Engineer: How does a nanobody grip a site made largely of loops, where exposed backbone lies among aromatic and charged side chains? The target is a DUF3124 domain-containing protein from Bacteroidota.

Target: MRSFVLLLIFAVVSCTEHKDVNTLSTVNWDKRSVGFKIPDSLKAGKTYLSVYSQVYSQSEHTTHDLTATINMRNTSSTDTLYIIKAEYFNTVGKSIRNYAKKPIYIAPMESVAIVIDEHNKEGGTGGNFIFNWKISKLSSNPLFEGVFISTKGQQGLSFVTQGKVID

Starting nanobody, numbered sequentially: EVQLVESGGGVVQPGGSLRLSCAASGFTVDDWNMYWYRQAAGIERELIASIMVLGHKLYVDSVKGRFTISRDNSENTMYLQMNSLRAEDTGLYYCAAHDPDPDDPLDLYWGQGTLVTVSS

Here is the predicted structure of the unmutated complex.
Amino acid sequence: MRSFVLLLIFAVVSCTEHKDVNTLSTVNWDKRSVGFKIPDSLKAGKTYLSVYSQVYSQSEHTTHDLTATINMRNTSSTDTLYIIKAEYFNTVGKSIRNYAKKPIYIAPMESVAIVIDEHNKEGGTGGNFIFNWKISKLSSNPLFEGVFISTKGQQGLSFVTQGKVID
Amino acid sequence: EVQLVESGGGVVQPGGSLRLSCAASGFTVDDWNMYWYRQAAGIERELIASIMVLGHKLYVDSVKGRFTISRDNSENTMYLQMNSLRAEDTGLYYCAAHDPDPDDPLDLYWGQGTLVTVSS
């Protein structure tokens, strides 16, 4: 009877940690929110990024699930980057979520990642991100990248997509 | 009740240094985003330095390399170390703070300001 209670305690702790991993974000969006008006004089841009939660394998009926890491990189060594919108769309163009409910900052040379784990299939085989951003007019544009890996088997599937400034 | 009280302003010669303090009550300085603003006569307040809850220190171009923002949890106080002061740094300096956790609108708490005069 005492041993069964100990097993339940360990099971509860294990379930809590597993749930936390599945719901955790690498970005604390609230703590990155800014409490000031972002100047209208800043350069504004829009970047598109192709994102894959799955890729076709062998046939149009079979896919591999992917872990996606979406990197938002401030390439300026001196100026603060602001993310106004970070919106994720599925293969049919339906909005899934906007990660930046409030504008956030990214410090000089800082990289911030959104991780879409392997079991999250919401984006499908042709997912999309739109990023709206602002930075000083003389600063370099931010860099947005997707890094995708398959964790099934030991085949080492990995690839990268690069964002394209579209406005 | 949230309160911010600035101190350390005064008259200083060009090239001189001055350290401003912002004593906070009603919150812990590590848990909030905190800011220094300045206002010259006839001009809108401008943000000059920020210290973010994640630890980042952000500066506008006009003060980079000359001003340093910091905070001390044991004193519950934010500081602005101002070096190589110039006449154009003259103005009223304000402390401001923002709780990043509320869902609600952009609200800053403000101090009353401390005057800095850079003149010979």

Analyst: Structures and outcomes here are all computed, with nothing measured. Initially, binder Asn33 and Tyr35 hydrogen-bond to the backbone of target Ser33 and Gly35, while CDR2 rests against target Lys31, Arg32 and Tyr105.

Engineer: What about valine 53 to glutamate and histidine 56 to lysine, in CDR2?

Analyst: That ranks far worse. Val53 met target Lys31, and His56 hydrogen-bonded to target Tyr105 and Glu110. The variant cannot be placed reliably, so its contacts are unknown.

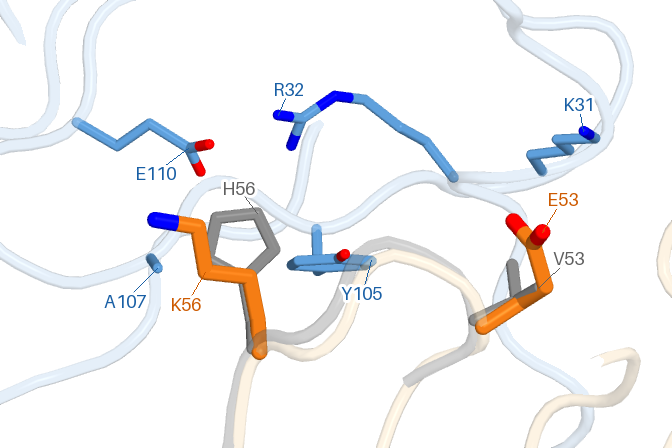
Valine 53 to glutamate and histidine 56 to lysine, old side chains gray and new orange, with target Lys31, Tyr105 and Glu110 blue. The close-ups each come from a single predicted structure, whose polar contacts are dashed; the text counts only contacts that most of the models share.

Engineer: Histidine 98 to glutamine and aspartate 103 to leucine, in CDR3?

Analyst: The pair is predicted to be beneficial and becomes the parent, the basis for subsequent replacements. His98 lay against target Gly35; Gln98 hydrogen-bonds to target Ser33's backbone. Leu103 grazes target Lys102, where aspartate had no lasting contact. Either could contribute.

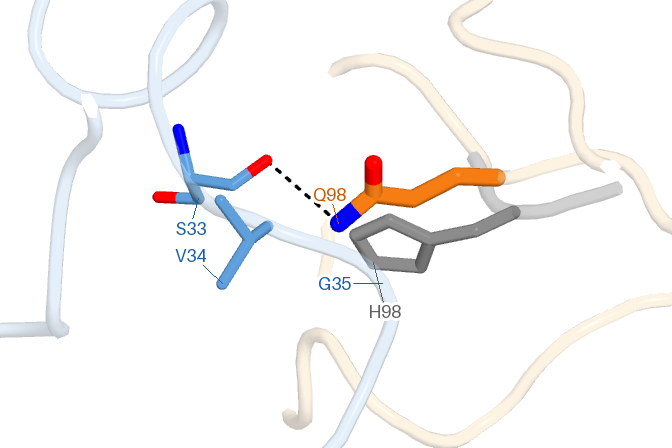
Histidine 98 to glutamine, beside target Ser33 and Gly35.

Engineer: Tyrosine 35 to tryptophan in CDR1, with proline 100 to glycine in CDR3?

Analyst: This is predicted to be very damaging. Tryptophan, lacking the hydroxyl, loses the hydrogen bond to target Gly35, along with packing against target Phe36. Gly100 stays peripheral and may loosen CDR3.

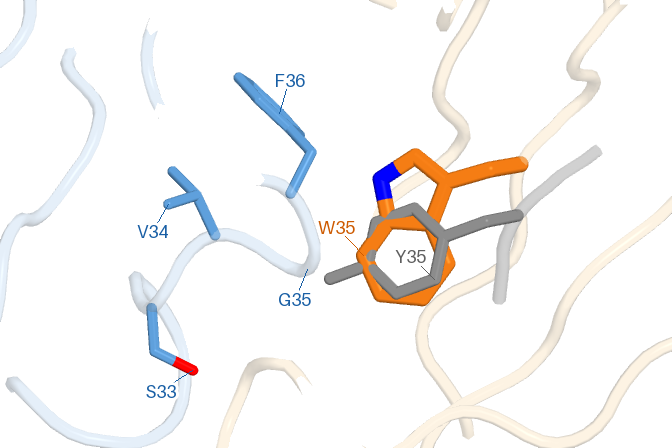
Tyrosine 35 to tryptophan, beside target Gly35 and Phe36.

Engineer: Serine 50 to isoleucine in CDR2, with proline 100 to serine?

Analyst: It ranks much worse. Ile50 presses on target Phe36, which serine only brushed, and may displace binder Tyr35 from that ring. Position 100 still skims target Asp30.

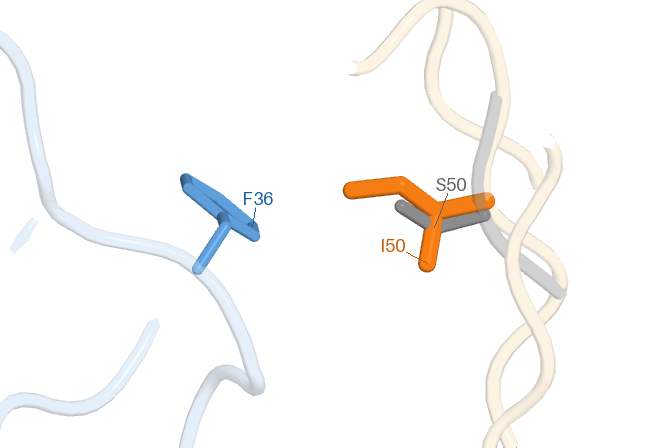
Serine 50 to isoleucine, beside target Phe36.

Engineer: Methionine 52 to phenylalanine in CDR2, with proline 100 to valine?

Analyst: These are predicted to be advantageous, and both carry forward. Phe52 keeps target Tyr105 and adds target Val34, plausibly filling the space better. Val100, like proline, hardly reaches target Asp30, though its contribution cannot be separated.

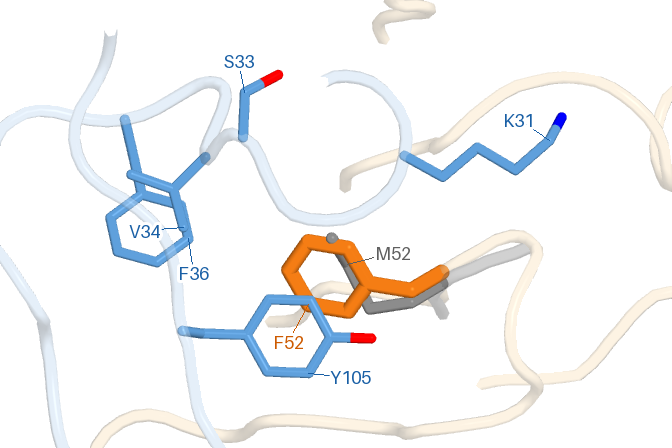
Methionine 52 to phenylalanine, beside target Val34 and Tyr105.

Engineer: Phenylalanine 52 to tyrosine and glutamine 98 to arginine?

Analyst: This round ranks far worse than the parent. Tyr52 adds a hydrogen bond to target Val34's backbone, but Arg98 trades a bond to target Ser33 for likely repulsion from target Lys102. Binder Tyr35's bond also moves from target Gly35 to Val34.

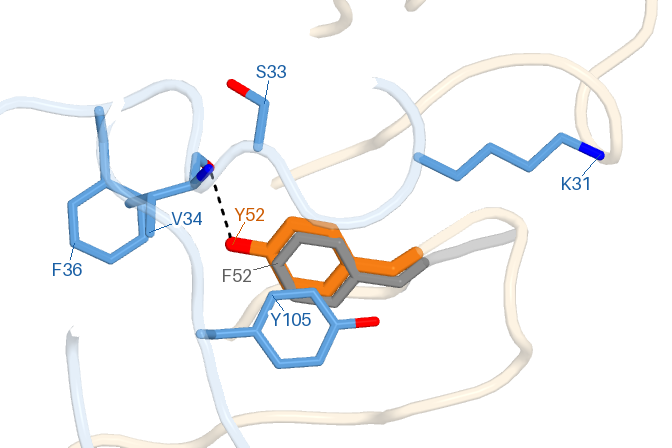
Phenylalanine 52 to tyrosine, beside target Val34 and Tyr105.

Engineer: Leucine 54 to aspartate in CDR2, with glutamine 98 to leucine?

Analyst: They are predicted to be strongly deleterious. Leu54 lay against target Lys31 and Arg32; aspartate bonds to target Tyr105 but approaches the target's similarly charged Glu110. Leu98 loses target Ser33, the binder shifts, and CDR1's bonds to target Ser33 and Gly35 disappear.

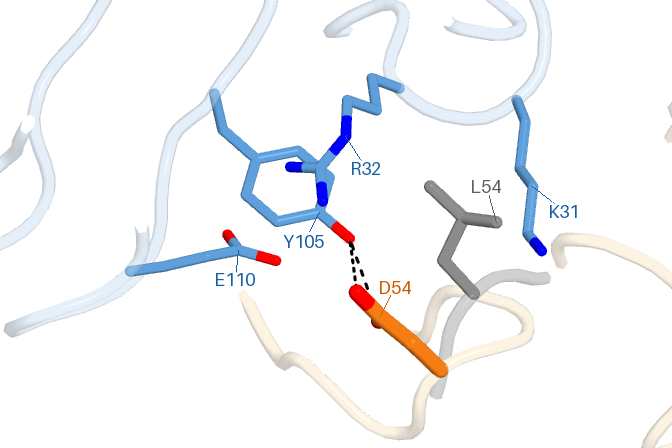
Leucine 54 to aspartate, with target Lys31, Arg32, Tyr105 and Glu110.

Engineer: Leucine 54 to glutamine, with aspartate 101 to glutamate in CDR3?

Analyst: Together they rank far worse. Gln54 bonds to target Tyr105 but leaves target Lys31, and binder His56 loses its own bond to that tyrosine. Glu101 seems to ease aspartate's repulsion from target Asp30, without rescuing the pair.

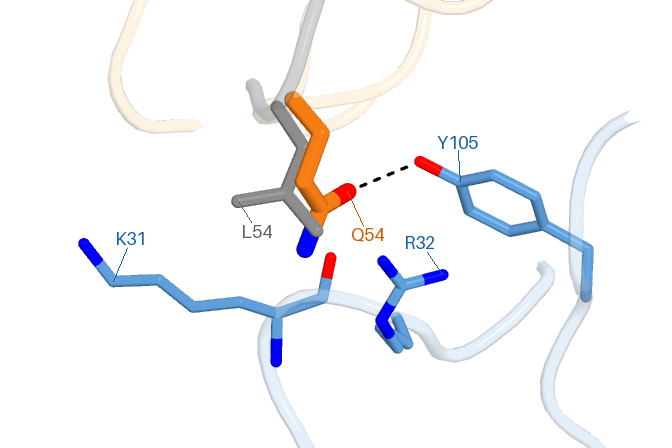
Leucine 54 to glutamine, with target Lys31, Arg32 and Tyr105.

Engineer: Phenylalanine 52 to methionine and glutamine 98 to histidine?

Analyst: Restoring these starting residues is predicted to be very harmful. Met52 gives up target Val34, and His98 the bond to target Ser33. This suggests that Phe52, Gln98 or both mattered in the earlier gains.

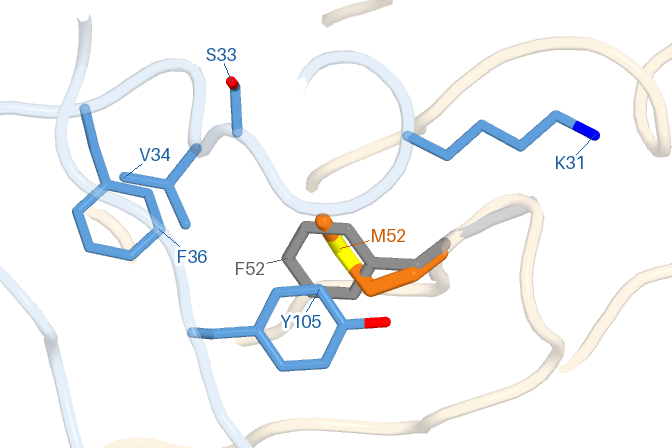
Phenylalanine 52 to methionine, beside target Val34 and Tyr105.

Engineer: And phenylalanine 52 to methionine with glutamine 98 to arginine?

Analyst: That ranks worse. Here methionine retains target Val34 and Tyr105, so suspicion falls on Arg98, which abandons target Ser33 and sits near target Lys102. Binder Tyr35 and Tyr37 both lose their bonds to target Gly35.

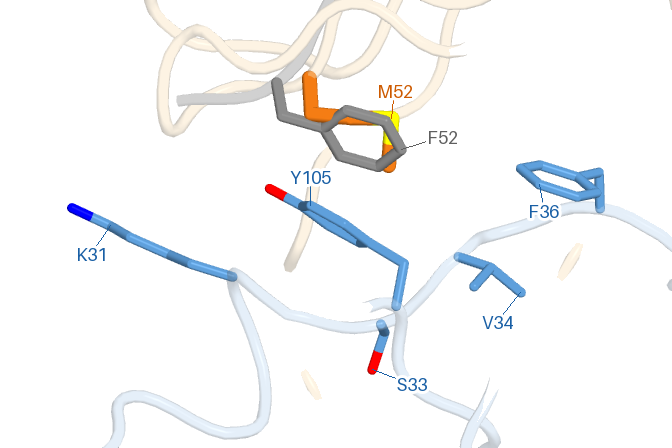
Phenylalanine 52 to methionine, with target Val34, Phe36 and Tyr105.

Engineer: Valine 100 to lysine and leucine 108 to isoleucine, in CDR3?

Analyst: The combination is predicted to be deleterious. Lys100, like valine, only skims target Asp30, forming no salt bridge. Ile108 draws back from target Gly35, perhaps because it branches differently, and binder Tyr37 loses its bond there.

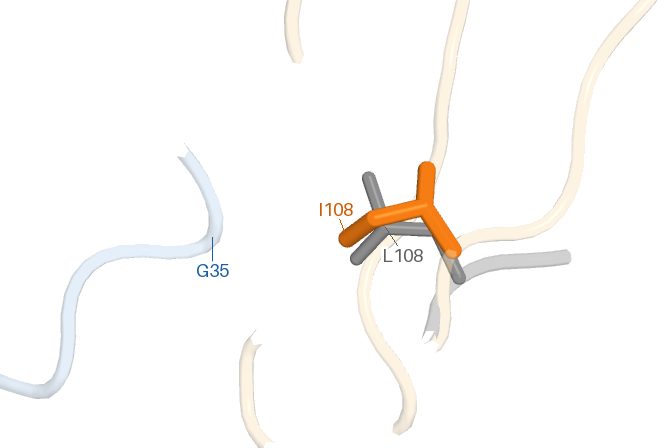
Leucine 108 to isoleucine, beside target Gly35.

Engineer: Valine 53 to alanine, with proline 102 to serine in CDR3?

Analyst: This ranks better and becomes the parent. Ala53 still meets target Lys31, and Ser102 keeps proline's backbone bond to target Lys102, so their own contacts explain little. The benefit may be indirect: binder Gln98 gains a bond to target Gly35's backbone, and binder Val100 settles against target Asp30 and Lys31.

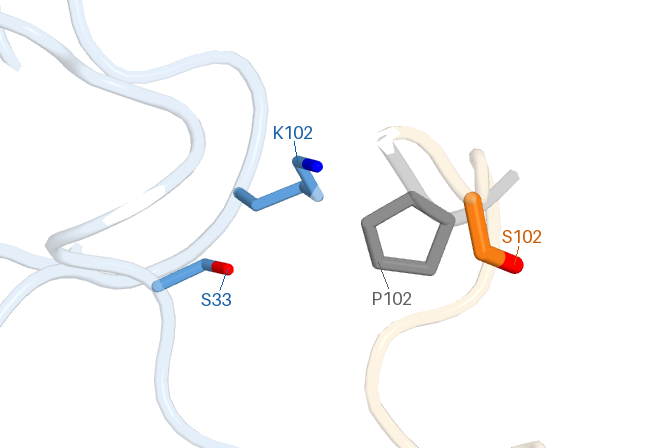
Proline 102 to serine, beside target Ser33 and Lys102.

Engineer: Leucine 54 to serine and leucine 58 to histidine, in CDR2?

Analyst: These replacements are predicted to be highly damaging. Leu54 covered target Lys31 and Arg32, and Leu58 target Phe36 and Thr80. Serine now bonds to target Tyr105 and histidine to target Thr80, apparently a poor exchange for nonpolar packing.

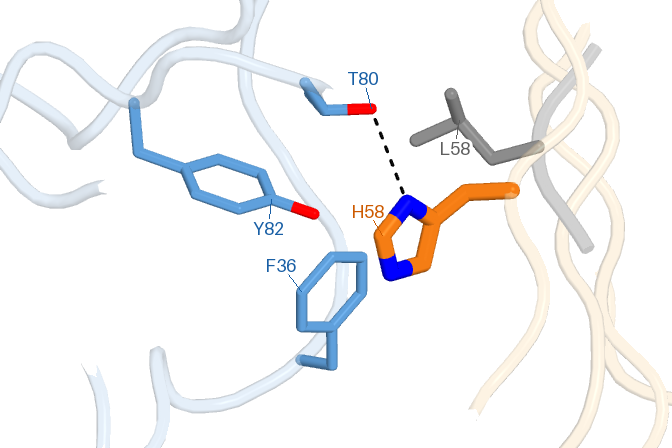
Leucine 58 to histidine, beside target Phe36 and Thr80.

Engineer: Phenylalanine 52 to tyrosine and leucine 54 to phenylalanine?

Analyst: The variant ranks much worse. Phe54 keeps leucine's partners, but Tyr52 loses target Val34, and binder Val100 loses target Asp30 and Lys102. Both rounds with Tyr52 fare badly, although neither isolates it.

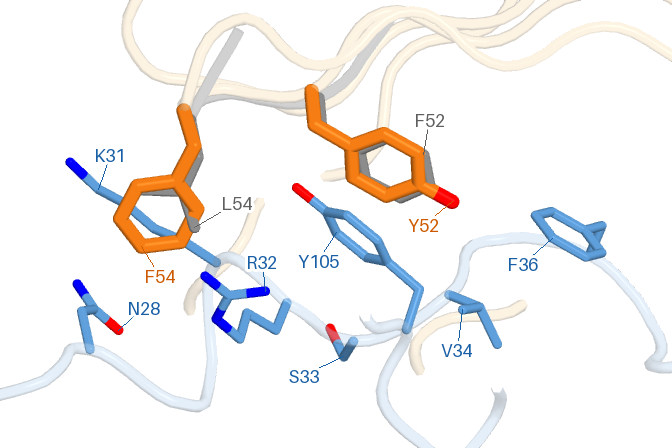
Phenylalanine 52 to tyrosine and leucine 54 to phenylalanine, with target Lys31, Arg32, Val34 and Tyr105.

Engineer: Asparagine 33 to lysine in CDR1, with leucine 103 to tyrosine?

Analyst: That is predicted to be severely harmful. Asn33 bridged the backbones of target Lys31 and Ser33; lysine holds only the latter. Tyr103 meets target Lys102 more fully than leucine, but binder Tyr37, Gln98 and Val100 lose hydrogen bonds, suggesting a disturbed network.

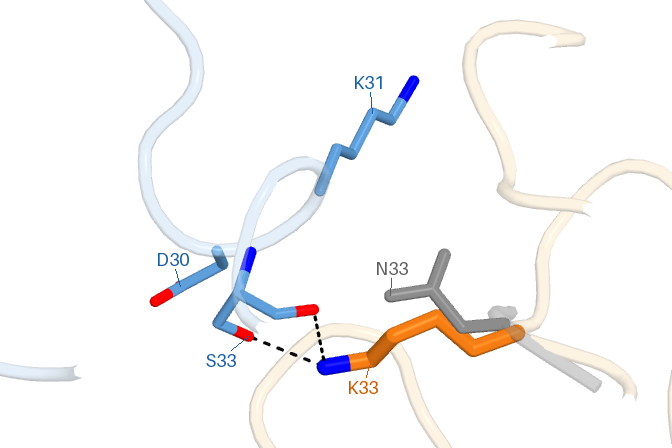
Asparagine 33 to lysine, beside target Lys31 and Ser33.

Engineer: Which design is best overall?

Analyst: The parent carrying Phe52, Ala53, Gln98, Val100, Ser102 and Leu103. It ranks far better than the start, with a confidently predicted interface.

Final sequence: EVQLVESGGGVVQPGGSLRLSCAASGFTVDDWNMYWYRQAAGIERELIASIFALGHKLYVDSVKGRFTISRDNSENTMYLQMNSLRAEDTGLYYCAAQDVDSLDPLDLYWGQGTLVTVSS

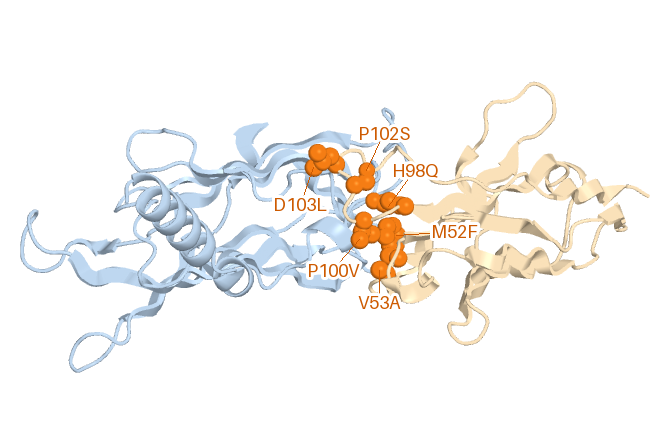
The final complex, target pale blue and binder pale orange, with side chains changed from the start as orange spheres.

Engineer: What does this target want from a binder?

Analyst: The predictions favor uncharged hydrogen-bonding side chains along the target's Lys31 to Gly35 backbone, supplied by binder Asn33, Tyr35, Tyr37 and Gln98. Around them, they favor nonpolar packing: binder Phe52 against target Val34 and Tyr105, binder Leu54 against target Lys31 and Arg32, and binder leucines 47, 58, 106 and 108 around target Gly35 and Phe36. Binder His56 links target Tyr105 and Glu110.

They disfavor polar replacements for the binder's leucines 54 and 58, positive charge at 33 or 98, and extra bulk at 35 or 50. Because replacements come in pairs, each preference is an inference. A new hydrogen bond seldom appears to repay lost packing or a broken bond to the target's backbone.